Engineer: The target is a bacterial NADPH-dependent 7-cyano-7-deazaguanine reductase: MSNKSAYEDLQKHVRSLKTPEIEVWKNQYPDKPYSVSIEIPEFTCICPKTGLPDFAFIKIEYAPDKCCIELKSFKMYTIFYRNIGIFNEHVINKILEDFVAACKPRWAKISGEFNPRGGIKTVVCREYKRK

The starting nanobody, numbered sequentially along its chain, is: QVQLQESGGGLVQAGDSLRLSCAASGRTFSELLMGWFRQAPGKEREFVAASRRKTYYADSVKGRFTISRNNAKNTVYLQMNSLKPEDTAVYYCVAIELPKNRGKPPFPVKIYWGQGTQVTVSS

In silico complex, binder last:
């Protein structure tokens, strides 16, 4: 990491992107530990350099606290990125941050497995745990 | 506005060739990424090929399909050789426009879709 200031500026810019709302509903089992796995097998965004679509298999797993994710709204949220030029690392981090902000889970994990391009395959992973 | 019109679809036998054409609205499109997606019944739309400065192909069509473009005619072509039944789909032309003064990502991207042309490959 040769330039922390450049990373901080990019991170703030990514967070300012206006996205569709991720809706939630009340968790009926807030006192029971369980997890939910959501898979998005055909996630698409646009490479900012080339203009080519980037394709990924995304998996999110989370432990609900008070709220569960409303899946139709989350699907629309992920489809939004089909028309967004965004780097693979940034989009995976952005999705997790928006997911956590929406449902405030006990923990959440995301992985994005991007299809190879130019002989290189990228897998981006991030975790969130409540303190 | 960009309008896209596909042509050249049809019914062919396995092993045959077919050439798709996509004409744009008559504006200069040398800066656009032009390409093809396809959608088989019951499946999501998938990438096939694209051309801008370089050409790009899905693994499933490499060596069999060739994309080319004629910027003077605002037209992109997809030559499909050695067709297989699994190539059966509606083929959509796509044009992707990055903003001129886009700054740093993320940024919105304009995407234009054609109406689609049916390709059917029988055994």
């Amino acid at each position: 990491m040769s330039n922390k200031s450049a990373y901080e500026d990019l991170q703030k810019h990514v967070r300012s992107l206006k996205t569709p709302e991720i809706e939630v509903w009340k968790n009926q089992y807030p006192d029971k530990p369980y997890s939910v796995s959501i898979e998005i097998p055909e996630f698409t965004c646009i490479c900012p350099k080339t203009g080519l679509p980037d394709f990924a298999f995304i998996k999110i797993e989370y432990a609900p606290d008070k709220c569960c994710i409303e899946l139709k709204s989350f699907k629309m949220y992920t489809i939004f990125y089909r028309n967004i030029g965004i780097f693979n690392e940034h989009v995976i981090n952005k999705i997790l941050e928006d997911f956590v902000a929406a449902c405030k889970p006990r923990w959440a994990k995301i992985s994005g497995e991007f299809n190879p391009r130019g002989g290189i395959k990228t897998v981006v992973c991030r975790e969130y745990k409540r303190k | 506005q960009v309008q896209l019109q596909e042509s050249g679809g049809g019914l062919v036998q396995a092993g045959d060739s077919l050439r798709l054409s996509c004409a744009a609205s008559g504006r200069t499109f040398s800066e656009l990424l032009m390409g093809w997606f396809r959608q088989a019944p019951g499946k999501e739309r998938e990438f096939v090929a694209a051309s801008r400065r370089k050409t790009y192909y899905a693994d499933s069509v490499k060596g069999r399909f060739t994309i080319s473009r004629n910027n003077a005619k605002n037209t992109v072509y997809l030559q499909m050789n050695s067709l297989k039944p699994e190539d059966t789909a509606v083929y959509y032309c796509v044009a992707i426009e990055l903003p001129k003064n886009r700054g740093k990502p993320p940024f919105p991207v304009k995407i234009y879709w054609g109406q689609g042309t049916q390709v059917t490959v029988s055994s």

Analyst: All structures and binding effects here are computed predictions, and none is an experimental measurement.

Engineer: Does binding get worse or better with I96V/P106M?

Analyst: Better, the predictions say, so this becomes the running best. In CDR3, Pro106 lay against the target's His13, Val14, Leu17 and Ile86. Met106 gives up Val14 and His13, including a backbone hydrogen bond, but reaches Phe80, Ile84 and Lys94. Its flexible, nonpolar chain plausibly suits this largely hydrophobic patch. Val96 also settles against the target's Gly51, so the credit cannot be divided.

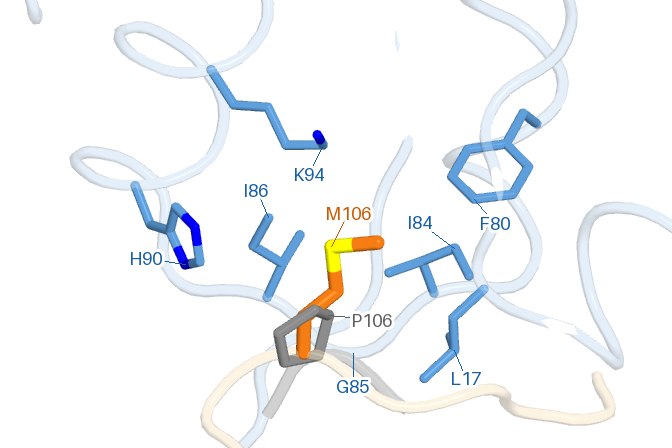
P106M beside target Leu17, Phe80, Ile84, Ile86 and Lys94, with the old side chain gray, the new one orange and target residues blue. Here and below, any dashes link polar atoms that lie close in one sampled model; the discussion ignores those that don't recur across predictions.

Engineer: Does L98P/F107Y weaken or strengthen the grip?

Analyst: It strengthens the predicted grip, and both replacements carry forward. Tyr107, like phenylalanine, rests on the target's Pro48 and Gly85 and pairs backbones with Gly85. Binder positions 96 and 98 lose the target's Gly51, while framework Gln39 gains a hydrogen bond to its Glu42. These contacts don't clearly explain the gain.

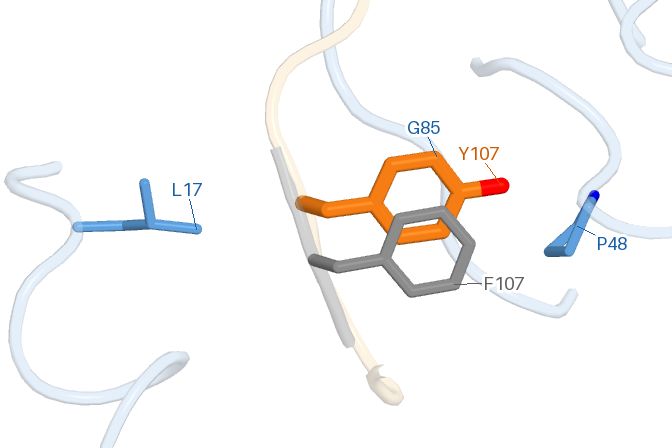
F107Y beside target Leu17, Pro48 and Gly85.

Engineer: With A50F/V109N, would the binder hold on more firmly?

Analyst: No, far less firmly by prediction, and no reliable pose emerges. Ala50 in CDR2 touched the target's Leu52, while Val109 sat against its Ile46 and hydrogen-bonded to Asn83 through the backbone. Crowding at 50 or polarity at 109 could be responsible.

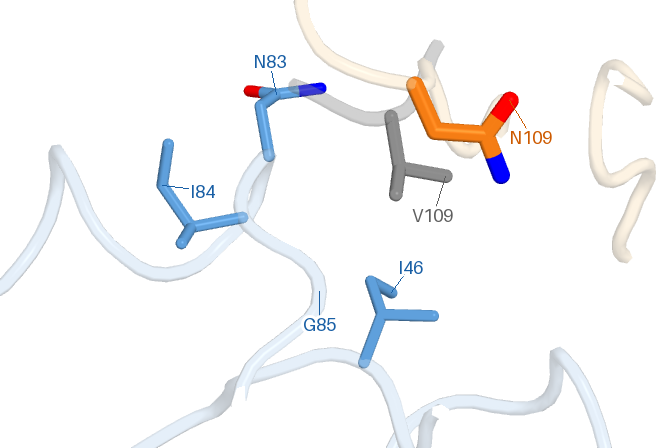
V109N laid onto the earlier design's pose, beside target Ile46, Asn83, Ile84 and Gly85.

Engineer: What does L33I/V109A do to binding?

Analyst: Decline, and a large one in the prediction. In CDR1, Ile33 keeps the target's Leu52 but loses Gly51. Ala109 still meets the target's Ile46, though with less nonpolar surface, and loses one hydrogen bond to Asn83. Binder Gln39 also releases Glu42.

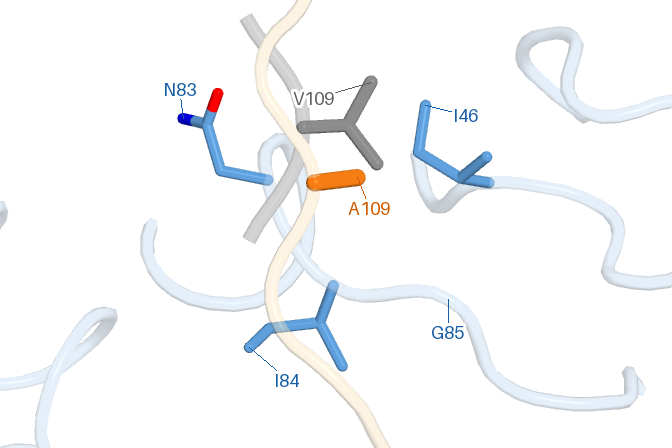
V109A beside target Ile46, Asn83, Ile84 and Gly85.

Engineer: Is P108L/V109F a gain-of-affinity variant?

Analyst: No, predicted affinity falls sharply. Pro108 rested on the target's Leu17, whereas Leu108 only grazes Asn83 and Ile84. Phe109 adds the target's Gly85, but the pose moves and Met106 loses Leu17 and Phe80. The extra bulk may displace the loop.

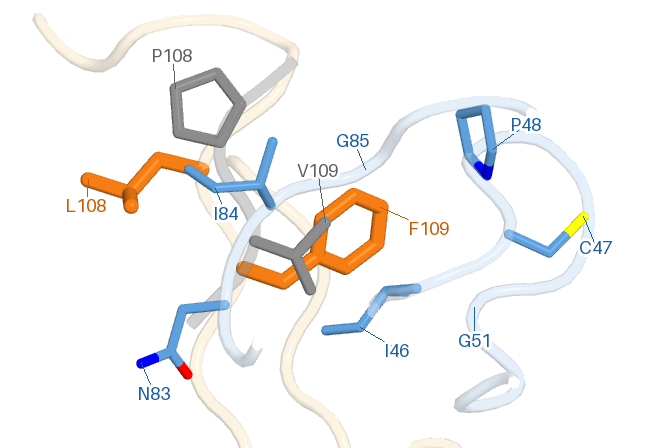
V109F and P108L beside target Ile46, Pro48, Asn83, Ile84 and Gly85.

Engineer: After G103N/P108R, does the binder attach better?

Analyst: No, it is expected to attach much less well. Position 103 has no stable target contact either way, and Arg108 keeps the target's Leu17. The contacts leave this unexplained, though a charge beside leucine or the loss of glycine's flexibility might be costly.

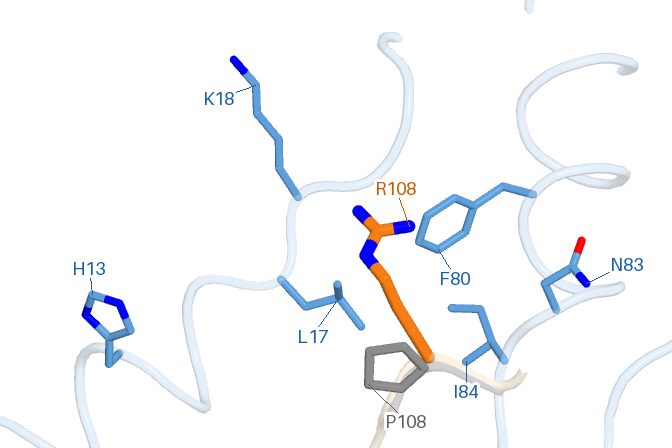
P108R beside target His13, Leu17, Lys18 and Phe80.

Engineer: Is binding worse or better with K104M/V109T?

Analyst: Worse, most likely. Met104 merely brushes the target's Leu17, where lysine made no lasting contact. Thr109 retains the target's Ile46 and the backbone pairing with Asn83, but loses the other hydrogen bond. Threonine has valine's shape, so its hydroxyl may be the drawback beside Ile46.

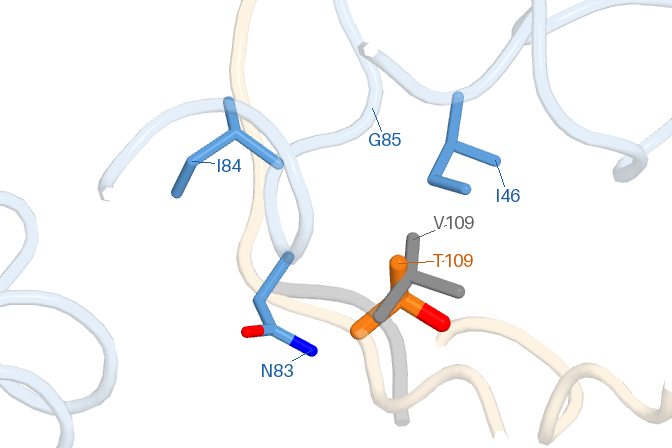
V109T beside target Ile46, Asn83, Ile84 and Gly85.

Engineer: Does P108S/I111L loosen or tighten the hold?

Analyst: It greatly loosens the predicted hold, leaving no trustworthy pose. Serine offers little nonpolar surface for the target's Leu17, and leucine branches differently from Ile111, which fitted against the target's Ile46 and Pro53. Either could matter.

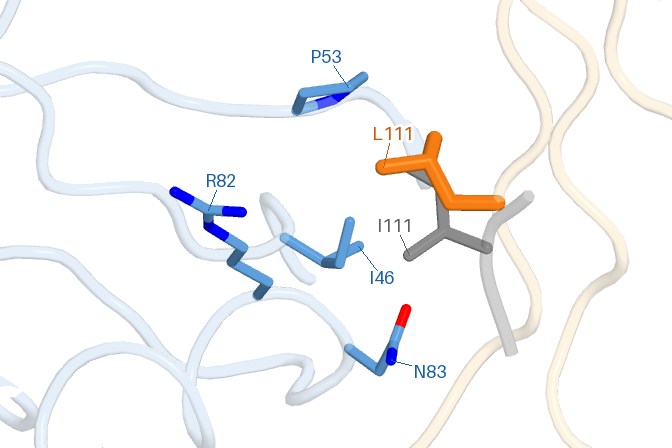
I111L beside target Ile46, Pro53, Arg82 and Asn83.

Engineer: Would G103D/M106P hold the target more firmly?

Analyst: No, less firmly in the model. Asp103 finds no steady partner. Pro106 recovers the target's His13 and Val14 but surrenders Phe80, Ile84 and Lys94. That supports methionine at 106, although the aspartate may contribute to the loss.

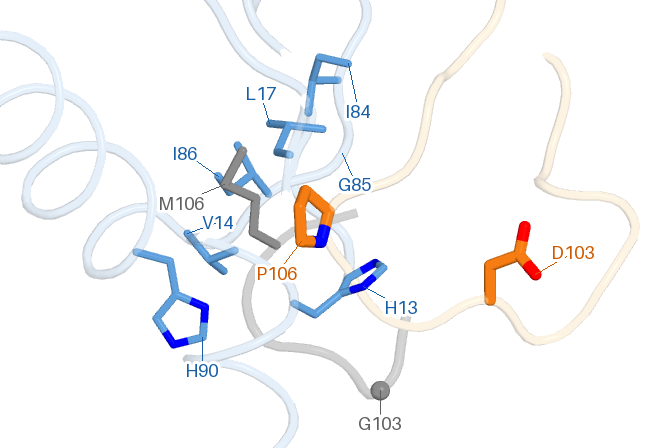
M106P and G103D, with target His13, Val14, Leu17, Ile84 and Ile86.

Engineer: What is the verdict on G103L/Y107L?

Analyst: Decline, predicted to be steep. Leu103 stays clear of the target. Leu107 preserves the backbone bond to the target's Gly85 but loses the ring's packing on Pro48 and Gly85. Aromatic faces often stack well on proline, which may be what is missing.

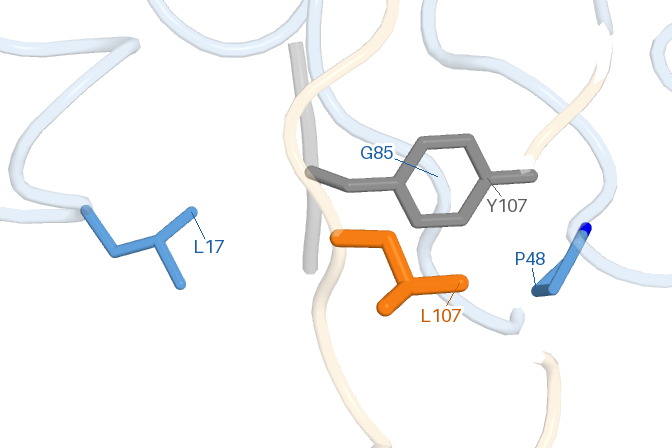
Y107L beside target Leu17, Pro48 and Gly85.

Engineer: Does Y107H/I111L raise affinity?

Analyst: No, computed affinity drops greatly. His107 keeps tyrosine's contacts, though with a smaller, more polar ring. Leu111 retains the target's Ile46 but loses Pro53, while binder Leu33 and Gln39 lose Gly51 and Glu42. Keeping a ring at 107 is not enough in this pair.

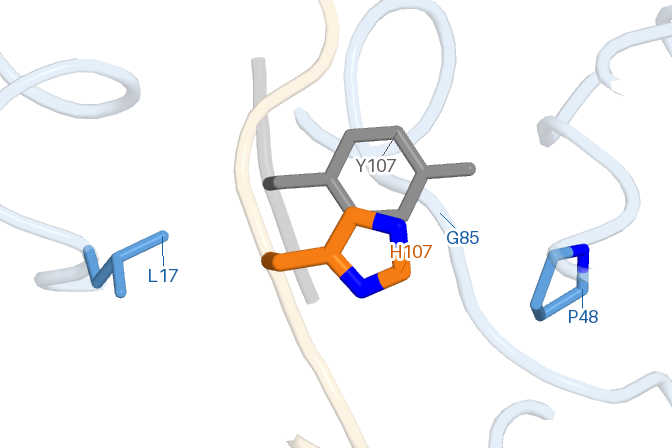
Y107H beside target Leu17, Pro48 and Gly85.

Engineer: Does the binder attach better after L33F/P108W?

Analyst: No, far less well by prediction, with no dependable pose. Large rings replace Leu33, which lay on the target's Gly51 and Leu52, and Pro108, which lay on its Leu17. Crowding is a plausible cause.

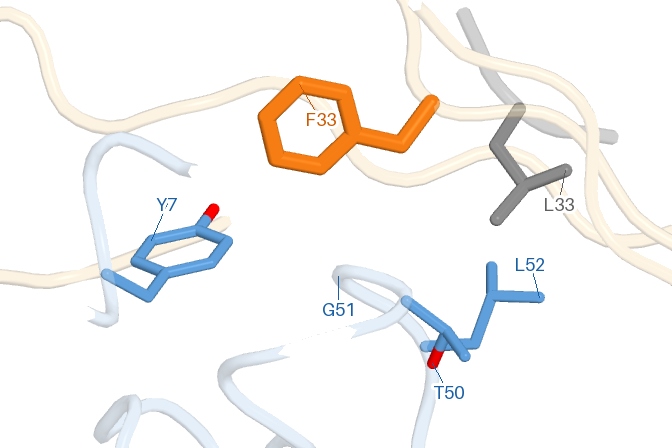
L33F beside target Tyr7, Thr50, Gly51 and Leu52.

Engineer: Does P105F/Y107Q make binding worse or better?

Analyst: Much worse, most likely. Phe105 trades a backbone hydrogen bond to the target's His90 for packing on Ile86, His90 and Lys94. Gln107 keeps the target's Gly85 but leaves Pro48. The added contacts apparently cannot offset those losses.

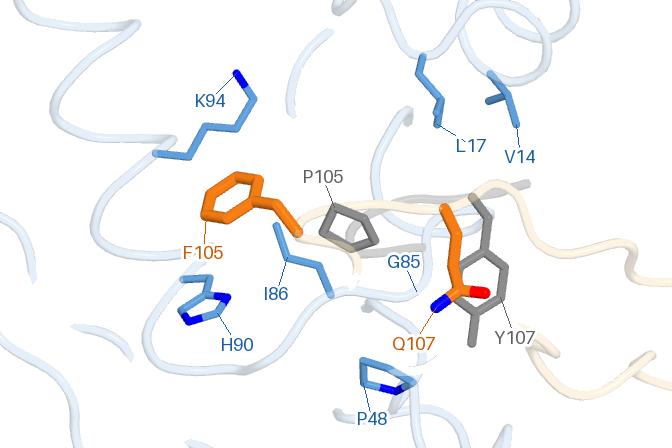
Y107Q and P105F beside target Pro48, Gly85, Ile86, His90 and Lys94.

Engineer: Is the grip weakened or strengthened by Y107L/I111N?

Analyst: Greatly weakened, in the prediction. Leu107 again misses the target's Pro48. Asn111 exchanges packing on the target's Ile46 and Pro53 for hydrogen bonds to Asn83 and the Arg82 backbone. Such bonds compete with water and may not repay the lost hydrophobic contact.

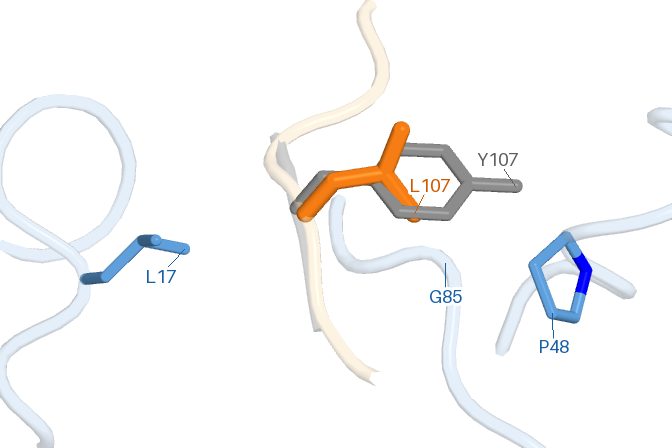
Y107L beside target Leu17, Pro48 and Gly85.

Engineer: Would L33M/P105E give a firmer hold?

Analyst: No, a much weaker one is expected. Met33 keeps the target's Leu52 but loses Gly51. Glu105 touches the target's His90 without the former backbone hydrogen bond, and removing proline may also slacken the loop.

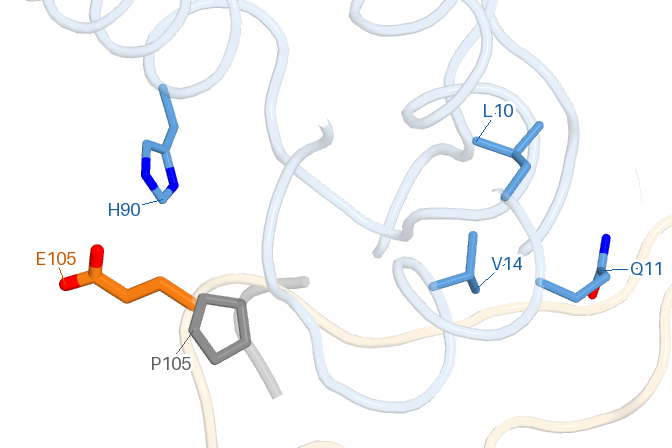
P105E beside target Leu10, Gln11, Val14 and His90.

Engineer: Describe the effect of L33F/G103P.

Analyst: Decline, a large one as modelled. Phe33 adds the target's Thr50 to Gly51 and Leu52, and binder Tyr56 and Val96 gain contacts there, though Gln39 loses Glu42. Pro103 has no steady contact but could constrain the loop unfavorably. The contacts alone don't account for the drop.

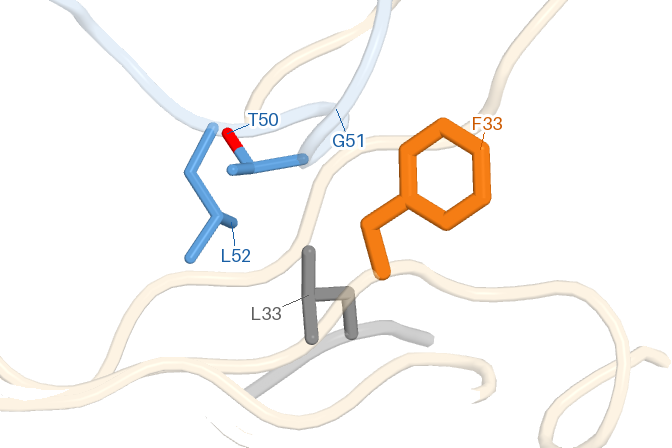
L33F beside target Thr50, Gly51 and Leu52.

Engineer: Is P108V/I111V a gain-of-affinity variant?

Analyst: Yes, predicted affinity improves, making this the running best. Val108 keeps the target's Leu17 and adds Val14. Val111 keeps its Ile46 while giving up Pro53, and binder Arg102 gains a hydrogen bond to the target's Lys49 backbone. Compact, nonpolar side chains branched near the backbone seem to suit both sites, though neither replacement is isolated.

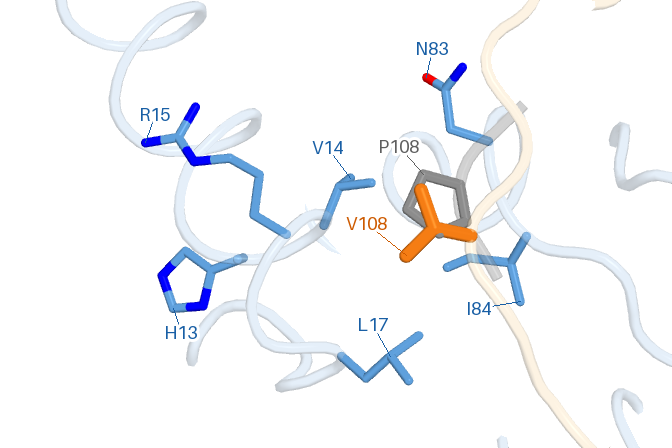
P108V beside target His13, Val14, Arg15 and Leu17.

Engineer: Which design is best overall?

Analyst: The one combining I96V/L98P/P106M/F107Y/P108V/I111V. It is predicted to bind far better than the start, with a confidently modelled interface: QVQLQESGGGLVQAGDSLRLSCAASGRTFSELLMGWFRQAPGKEREFVAASRRKTYYADSVKGRFTISRNNAKNTVYLQMNSLKPEDTAVYYCVAVEPPKNRGKPMYVVKVYWGQGTQVTVSS

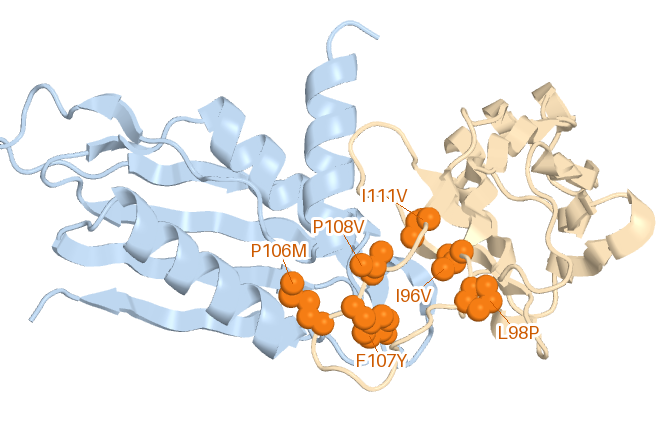
The final complex, with the target pale blue, the binder pale orange and side chains that differ from the start as orange spheres.

Engineer: What does this target want from a binder?

Analyst: The predictions favor a mostly nonpolar CDR3 stretch anchored by backbone bonds to the target's Gly85 and Asn83. They favor methionine at 106 for the patch around Leu17, Phe80 and Ile86, and tyrosine or phenylalanine at 107 over Pro48. Valine suits 108 against Val14 and Leu17, and 109 and 111 against Ile46. Around that core, binder Leu33, Phe47 and Ala50 cover the target's Leu52, while Phe37 and Trp113 cover its Pro53 and Phe55.

Since replacements came in pairs, the cautions are inferences. The predictions favor keeping the binder's Leu33, Gly103 and Pro105, and avoiding bulky or polar residues at 108 and 109, leucine or asparagine at 111, and histidine or a ringless side chain at 107.